Target: UPF0102 protein Mmc1_3298 from Magnetococcales.

Target sequence: MGFLTPKSFGEQAEDFACKMMKKKGYHILQRNARSRYGELDIIALHGEVVVFCEVKARQGAVSGSAGEAIDGRKQRQLGRLAEAWRLANPAWMAAPCRFDAVLVAREAQGWHAEIVQDAFQLGW

Starting nanobody, numbered sequentially along the chain: QLQLVESGGGLVQAGGSLRLSCTASGSTVMMGWFRQGPGKEREFVAYILWLRGTTYYADSVKGRFTISRDNAKNTLYLQMNSLKSEDTAVYYCAAIDSESEGGFVWGKGTRVTVSS

Here is the predicted structure of the unmutated complex.
């Protein structure tokens, strides 16, 4: 047995996001999916929908969903990542898809998360 | 650990039929069939979403293959009709385990050979 590298704040936040998503009925298919366009944080099923999920994490006090938005450049990147993933996973090509965000906060009393379904749409 | 057991493969003449079966040892959110022909990459054939029974098919098999399930037996079927030499492959049962993170868990495969 060797020593493991401690998890970063971002890795811990993603772990908590997955825990909350599973509690809310999501099934995690893949985490940290990479392509030439970057990395998708979480890919999941929610019902019959394939969900591409971005985790947004902050330390300290966080207002619920107020003021948090995924900017247009990030939305386009996420769209390219999702398309690349679908091409590499053709069984899912016909399935409906959406983009969610999980807003994660580390506060004095512990972790908190909010899942924002349909955080944005790309008209595809 | 989710386990998948396939059966039903064999040798069949072109134009014939075969029925594949796959039994899962636990709960799944999805089950399906993939195949790998000689010298080719593994490709999608069909799947069924377990909760509602929604089915999806690859274009190459639409109208000839029918995927179905028996919930009581936790068993997936693939009825393959009008078989062609191009359908010769090892057919793999695949499932997504409802109780674990991750994508597909794979069976060992069952060989289908279509002769002319």
């Amino acid at each position: 047995m060797g020593f493991l590298t401690p998890k970063s704040f971002g890795e811990q936040a993603e772990d908590f996001a997955c825990k909350m998503m599973k509690k809310k009925g999501y099934h995690i298919l893949q985490r940290n999916a990479r392509s030439r366009y970057g990395e998708l944080d979480i890919i999941a099923l929610h019902g019959e929908v394939v969900v591409f999920c971005e985790v947004k994490a902050r330390q300290g006090a966080v207002s619920g969903s107020a003021g948090e938005a995924i900017d247009g450049r990030k939305q386009r990147q996420l769209g390219r990542l999702a398309e690349a993933w679908r091409l590499a996973n053709p069984a899912w090509m016909a399935a409906p898809c959406r983009f969610d965000a999980v807003l994660v906060a580390r506060e004095a009393q512990g972790w908190h998360a909010e899942i924002v379904q349909d955080a944005f749409q790309l008209g595809w | 650990q989710l386990q998948l057991v396939e059966s039903g493969g064999g040798l069949v003449q072109a134009g014939g039929s075969l029925r594949l079966s796959c039994t899962a040892s636990g709960s799944t959110v999805m089950m399906g069939w993939f195949r790998q022909g000689p010298g080719k990459e593994r490709e999608f054939v069909a799947y069924i979403l377990w909760l509602r029974g929604t089915t999806y098919y690859a274009d190459s098999v639409k109208g000839r293959f029918t995927i179905s399930r028996d919930n009581a037996k936790n068993t997936l079927y693939l009825q393959m009709n009008s078989l062609k030499s191009e359908d010769t492959a090892v057919y793999y049962c695949a499932a997504i385990d409802s109780e674990s993170e991750g994508g597909f868990v794979w069976g060992k495969g069952t060989r289908v050979t279509v002769s002319s």

All structures, and all judgements of whether a mutation strengthens, weakens or preserves binding, are computed rather than measured.

## Variant 1: L49K+E101W

With L49K+E101W, the nanobody is expected to be a much weaker binder than the starting design, which remains the baseline. Binder L49, in CDR2, originally rests against target E48, while E101, in CDR3, forms a salt bridge with target K22 and touches target I28. The variant cannot be placed reliably on the target. Loss of the charge pair is a plausible cause, but the two mutations are not separated.

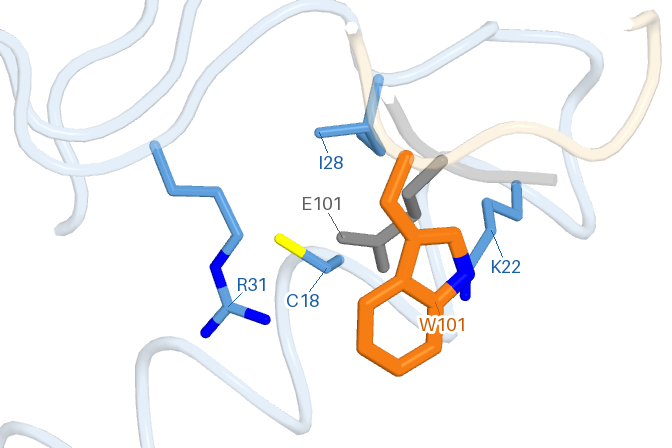
E101W overlaid on the baseline pose near target K22, I28 and R31, with the old side chain gray, the new one orange and target residues blue. Dashes in these pictures mark polar contacts in a single prediction; the text follows the consensus of the predictions, so the two can differ.

## Variant 2: S98N+E101L

Computed binding goes down sharply with S98N+E101L, and neither mutation is kept. Binder S98, in CDR3, only grazes target H27, so it has little contact to lose. Leucine at 101 might still meet target I28 but cannot pair with the charge of target K22, making it the likelier reason that no dependable complex emerges.

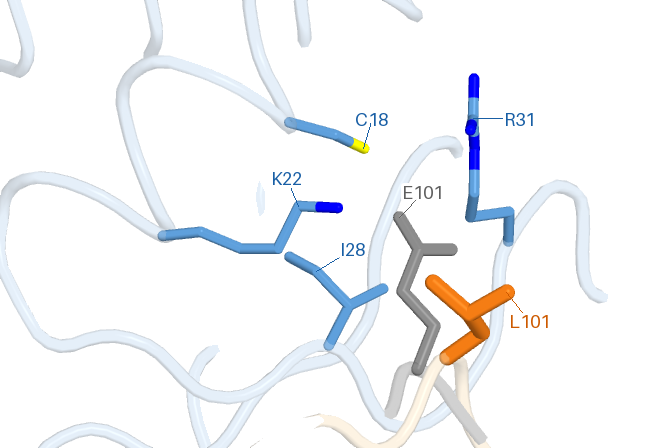
E101L superimposed on the baseline pose, beside target K22, I28 and R31.

## Variant 3: S98R

S98R leaves computed binding essentially unchanged and is not adopted. Arginine, like serine, only brushes target H27. Tolerance of a much longer, charged side chain suggests that this position lies at the edge of the interface.

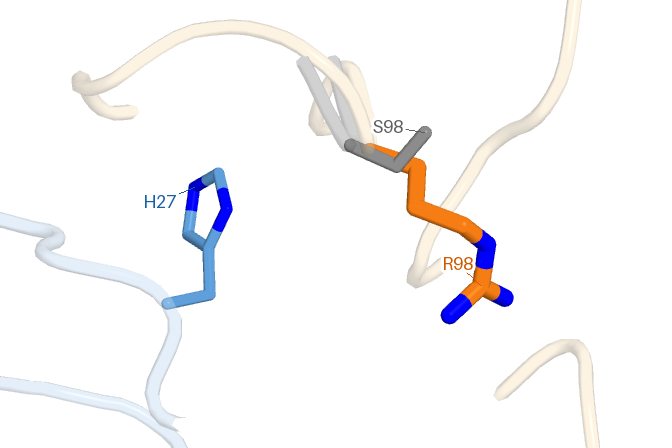
S98R beside target H27.

## Variant 4: M30G+I96Y

The modelled interface deteriorates severely with M30G+I96Y, which is discarded. In the baseline, M30 of CDR1 and I96 of CDR3 both lean on target W92, and I96 also contacts target H27 and L29. Glycine removes one hydrophobic side chain, while tyrosine may crowd the space filled by the other. Either could explain why the variant has no well-defined placement.

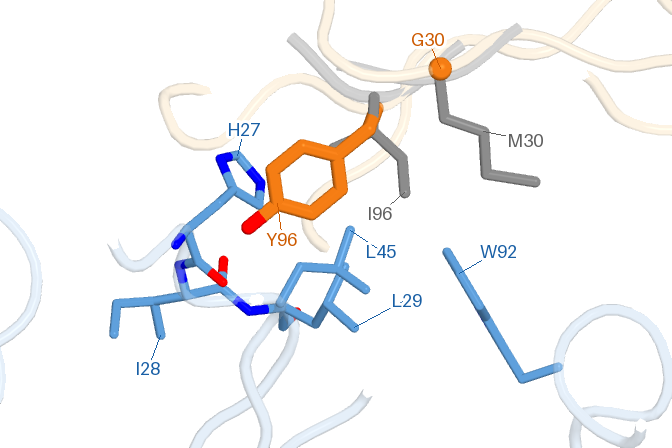
M30G+I96Y laid over the baseline pose, with target H27, L29, L45 and W92.

## Variant 5: E101P

E101P is expected to give a far weaker binder, so the baseline stands. The glutamate's contacts with target K22 and I28 give way to an uncertain binding mode. Proline both removes the negative charge and restricts the backbone, so the cost may reflect the missing salt bridge, a distorted CDR3, or both.

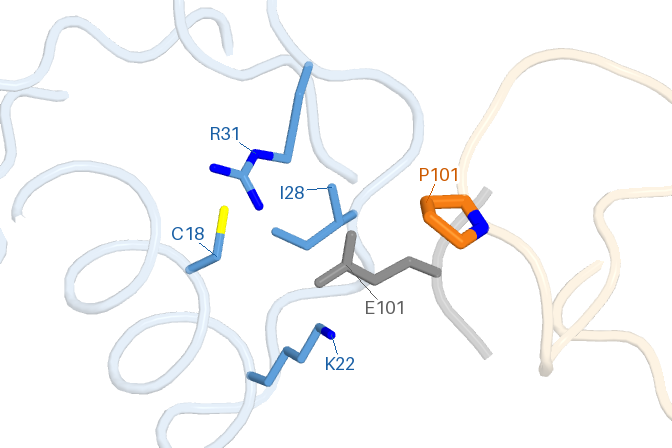
E101P with target K22, I28 and R31.

## Variant 6: Y47F+S98T+G102A

Combining Y47F+S98T+G102A sends computed binding steeply down, and the set is dropped. Binder Y47, bordering CDR2, lies against target A91 and W92 and hydrogen-bonds to the A91 backbone, which phenylalanine's side chain cannot do. Binder G102 uses its backbone to hydrogen-bond with target H27 and I28, an arrangement that even a methyl group might disturb. Binder S98 is peripheral. The variant has no reliable placement, and the individual effects are unresolved.

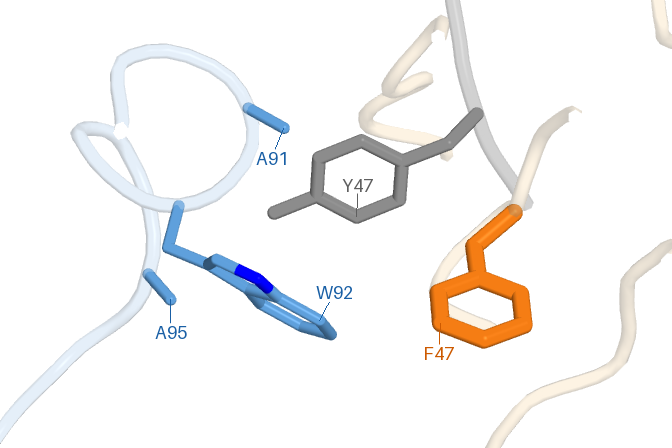
Y47F near target A91, W92 and A95.

## Variant 7: G103F

With G103F, the modelled interface deteriorates greatly, and glycine is retained. Binder G103 makes a main-chain hydrogen bond with target L29, continuing the pairing of CDR3 with a target strand. No convincing complex is found with phenylalanine, perhaps because this close approach needs glycine's small size or backbone freedom.

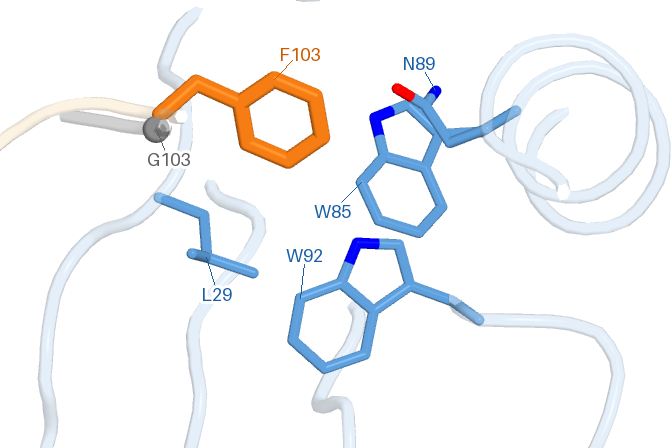
G103F among target L29, W85, N89 and W92.

## Variant 8: V29Y+G102M

V29Y+G102M is expected to be a much weaker binder and is set aside. Binder V29, in CDR1, originally skims target H27 and L45, whereas G102 is hydrogen-bonded to the target strand. Both positions gain bulk, and the binding mode becomes uncertain. Disturbed strand pairing is a reasonable explanation, although the tyrosine may contribute.

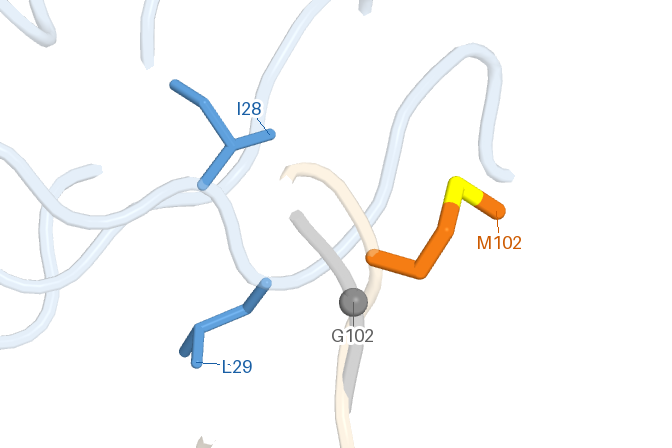
G102M next to target I28 and L29.

## Variant 9: M30P

Computed binding falls heavily with M30P, leaving the baseline as it is. Methionine contacts target W92, while the proline variant cannot be positioned with confidence. Proline has less reach and lacks a backbone NH, so it may alter the shape of CDR1 as well as give up this contact.

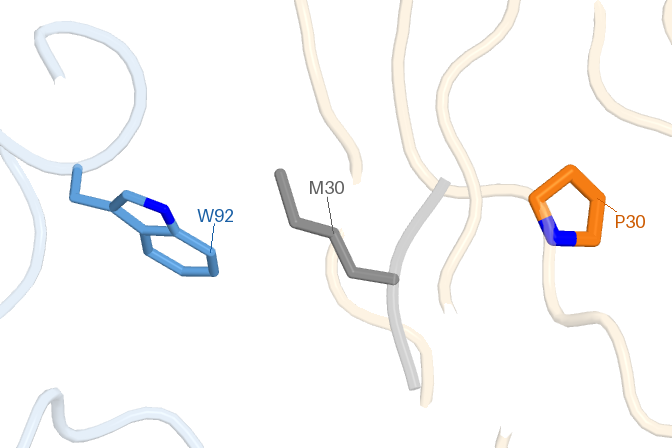
M30P mapped onto the baseline pose beside target W92.

## Variant 10: G102Y

G102Y makes the modelled interface deteriorate drastically and is rejected. Glycine's hydrogen bonds to target H27 and I28 cannot be traced in the variant, whose placement is unreliable. As a lone mutation, it supports the inference that a large side chain at 102 is incompatible with lying along this strand.

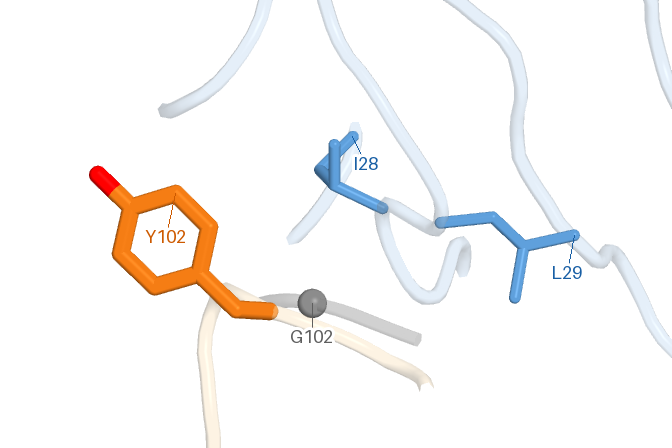
G102Y alongside target I28 and L29.

## Variant 11: E99G

Computed binding holds roughly level with E99G, which is not carried forward. Neither residue at this CDR3 position makes a persistent target contact. Elsewhere, binder V29 gains contact with target H27 and binder Y47 loses its packing against target A91, with no evident net effect.

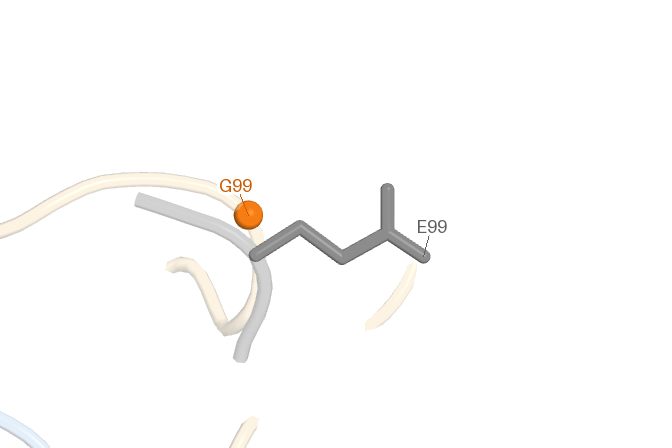
E99G, with no target residue near enough to be drawn.

## Variant 12: M30F

M30F is expected to yield a weaker binder, and methionine stays. An aromatic ring could in principle replace methionine against target W92, yet no trustworthy complex results. The rigid ring may fit less easily than a flexible chain, suggesting that hydrophobicity alone is insufficient here.

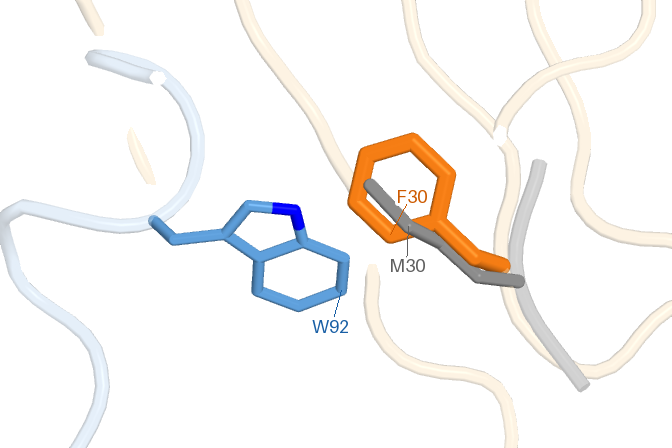
M30F near target W92.

## Variant 13: F104W

The modelled interface improves with F104W, which becomes the baseline. Phenylalanine at this CDR3 position scarcely reaches target W92, whereas tryptophan packs against it. The larger ring system probably closes a gap to the target helix.

Other contacts shift as well. Binder M30, L49 and Y56 gain contacts with target L45, G47 and E48, respectively. Binder F44 and Y47 lose their contacts with target A91, including the Y47 hydrogen bond, which therefore appears dispensable in this setting.

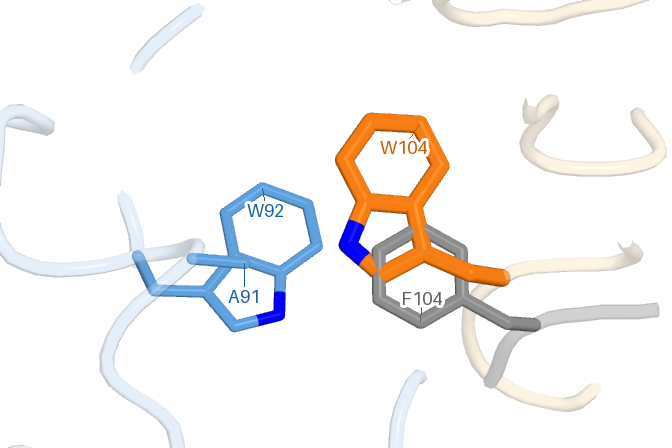
F104W with target A91 and W92.

## Variant 14: M30P

On the W104 baseline, M30P brings computed binding far down and is not kept. Methionine now touches both target L45 and W92, and proline again leaves the complex poorly defined. The added tryptophan packing evidently does not compensate.

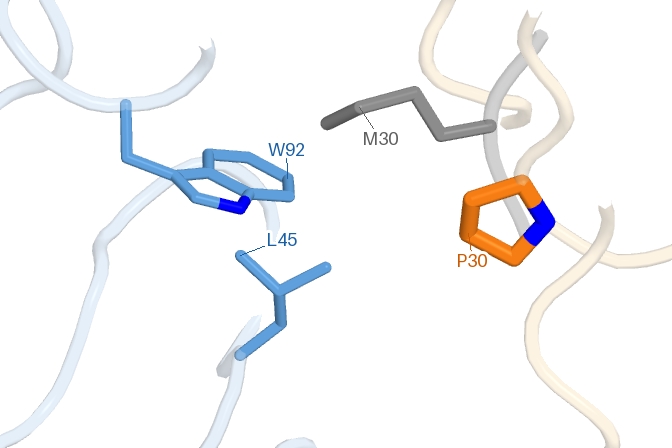
M30P with target L45 and W92.

## Variant 15: M30F+W104L

The M30F+W104L variant is expected to be a far weaker binder and is discarded. Both original residues contact target W92, with M30 also reaching target L45, and no reliable placement survives their replacement. M30F is unfavorable alone on the earlier baseline, and leucine probably adds to the cost by offering less surface than tryptophan.

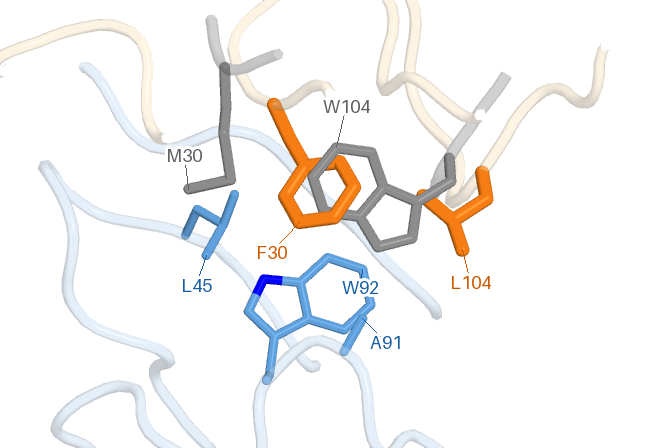
M30F+W104L around target L45, A91 and W92.

## Variant 16: L49F+S100R

Computed binding goes up substantially with L49F+S100R, and both mutations enter the baseline. Binder L49 contacts target loop residues G47 and E48, of which F49 retains E48. In CDR3, R100 only grazes target H27, as serine does.

Elsewhere, binder V29 and F44 gain packing against target H27 and A91, respectively, and binder T54 gains a hydrogen bond to target E48. Contacts of binder M30, Y56 and I96 with target L45, E48 and W92, respectively, are lost. The nanobody may be settling differently, but these exchanges do not explain so large a gain or show which mutation is responsible.

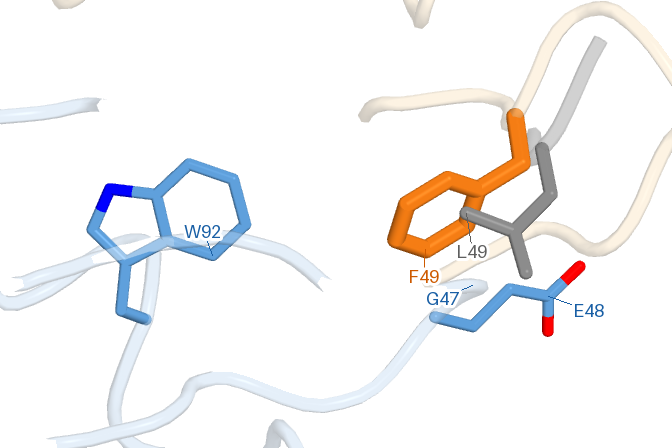
L49F near target G47, E48 and W92.

## Variant 17: F49G+G103P+W104F

The modelled interface deteriorates sharply with F49G+G103P+W104F, so the baseline is retained. Binder G49 hardly reaches target E48, and P103 loses the main-chain hydrogen bond to target L29, although F104 contacts target A91 and W92.

Binder T54 also loses its hydrogen bond to target E48, and binder I96 its contact with target L29. Binder F44 moves from target A91 to A94, and binder M30 picks up target L45 and E48. A loosened hold on both the target loop and strand probably outweighs the new contacts.

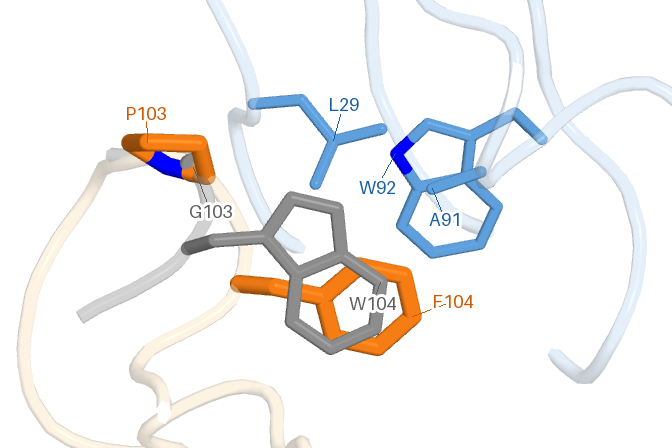
G103P+W104F with target L29, A91 and W92.

## Variant 18: G103P

G103P alone is expected to make a weaker binder and is not adopted. The hydrogen bond to target L29 is reduced to a glancing contact, and binder V29 loses its packing against target H27. Proline has no amide hydrogen to donate and, like phenylalanine, lacks glycine's compactness and flexibility. The loss is smaller than in variant 17, suggesting that F49G, W104F or both add to the cost there.

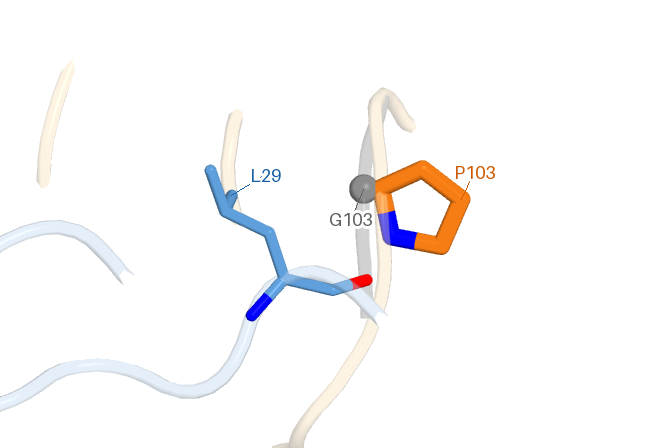
G103P beside target L29.

## Variant 19: V29I+M30A+E101D

With V29I+M30A+E101D, computed binding goes up, and all three mutations are kept. Binder I29 preserves valine's contact with target H27. Binder A30 makes no lasting target contact, but binder Y47 and F49 now meet target W92, possibly using room vacated by methionine.

The shorter D101 keeps the salt bridge to target K22 and the contact with target I28, while giving up a salt bridge that E101 makes to target R31 in this baseline. Binder R52 gains packing against target E48 as binder T54 loses it. No single mutation can be credited with the gain.

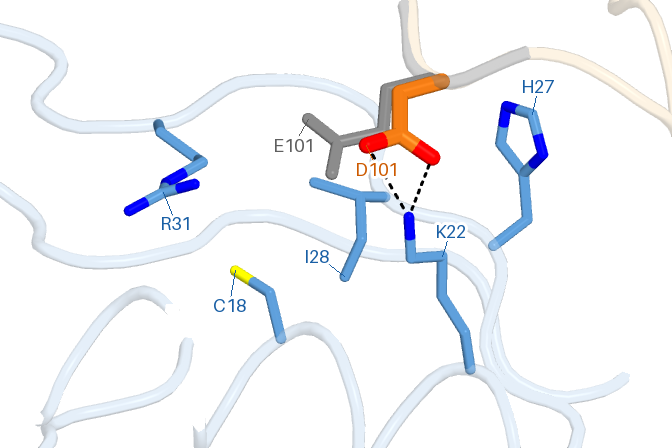
E101D among target K22, H27, I28 and R31.

## Final design

Variant 19 is the best design overall. It carries V29I+M30A+L49F+S100R+E101D+F104W, has a confidently modelled interface, and is expected to be a much stronger binder than the starting nanobody.

Final sequence: QLQLVESGGGLVQAGGSLRLSCTASGSTIAMGWFRQGPGKEREFVAYIFWLRGTTYYADSVKGRFTISRDNAKNTLYLQMNSLKSEDTAVYYCAAIDSERDGGWVWGKGTRVTVSS

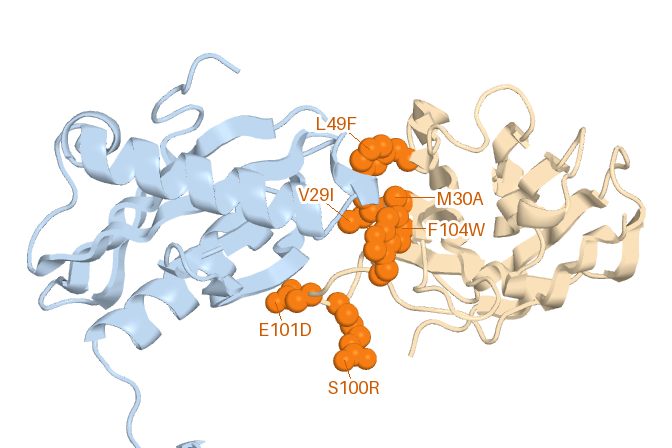
The final complex, with the target pale blue, the binder pale orange and side chains that differ from the start as orange spheres.

## What the target favors in a binder

Along target H27 to L29, the predictions favor backbone pairing through binder G102 and G103, with aliphatic I29 and I96 packed nearby. They also favor an acidic residue at binder 101, facing target K22. Glutamate and aspartate both form this salt bridge, and every variant lacking the charge is predicted to bind far more weakly.

Around target A91 and W92, the models favor an aromatic surface of binder F34, F44, Y47, F49 and W104, with tryptophan at 104 the only gain isolated to one mutation. Target E48 is met by binder F49 and R52 and by a hydrogen bond from T54, while binder Y56 covers target A94 and A95.

Binder positions 98 to 100 make little contact and appear more permissive. The predictions argue against replacing glycine at 102 or 103, removing the charge at 101, or placing proline or phenylalanine at 30, where alanine is accommodated alongside V29I and E101D.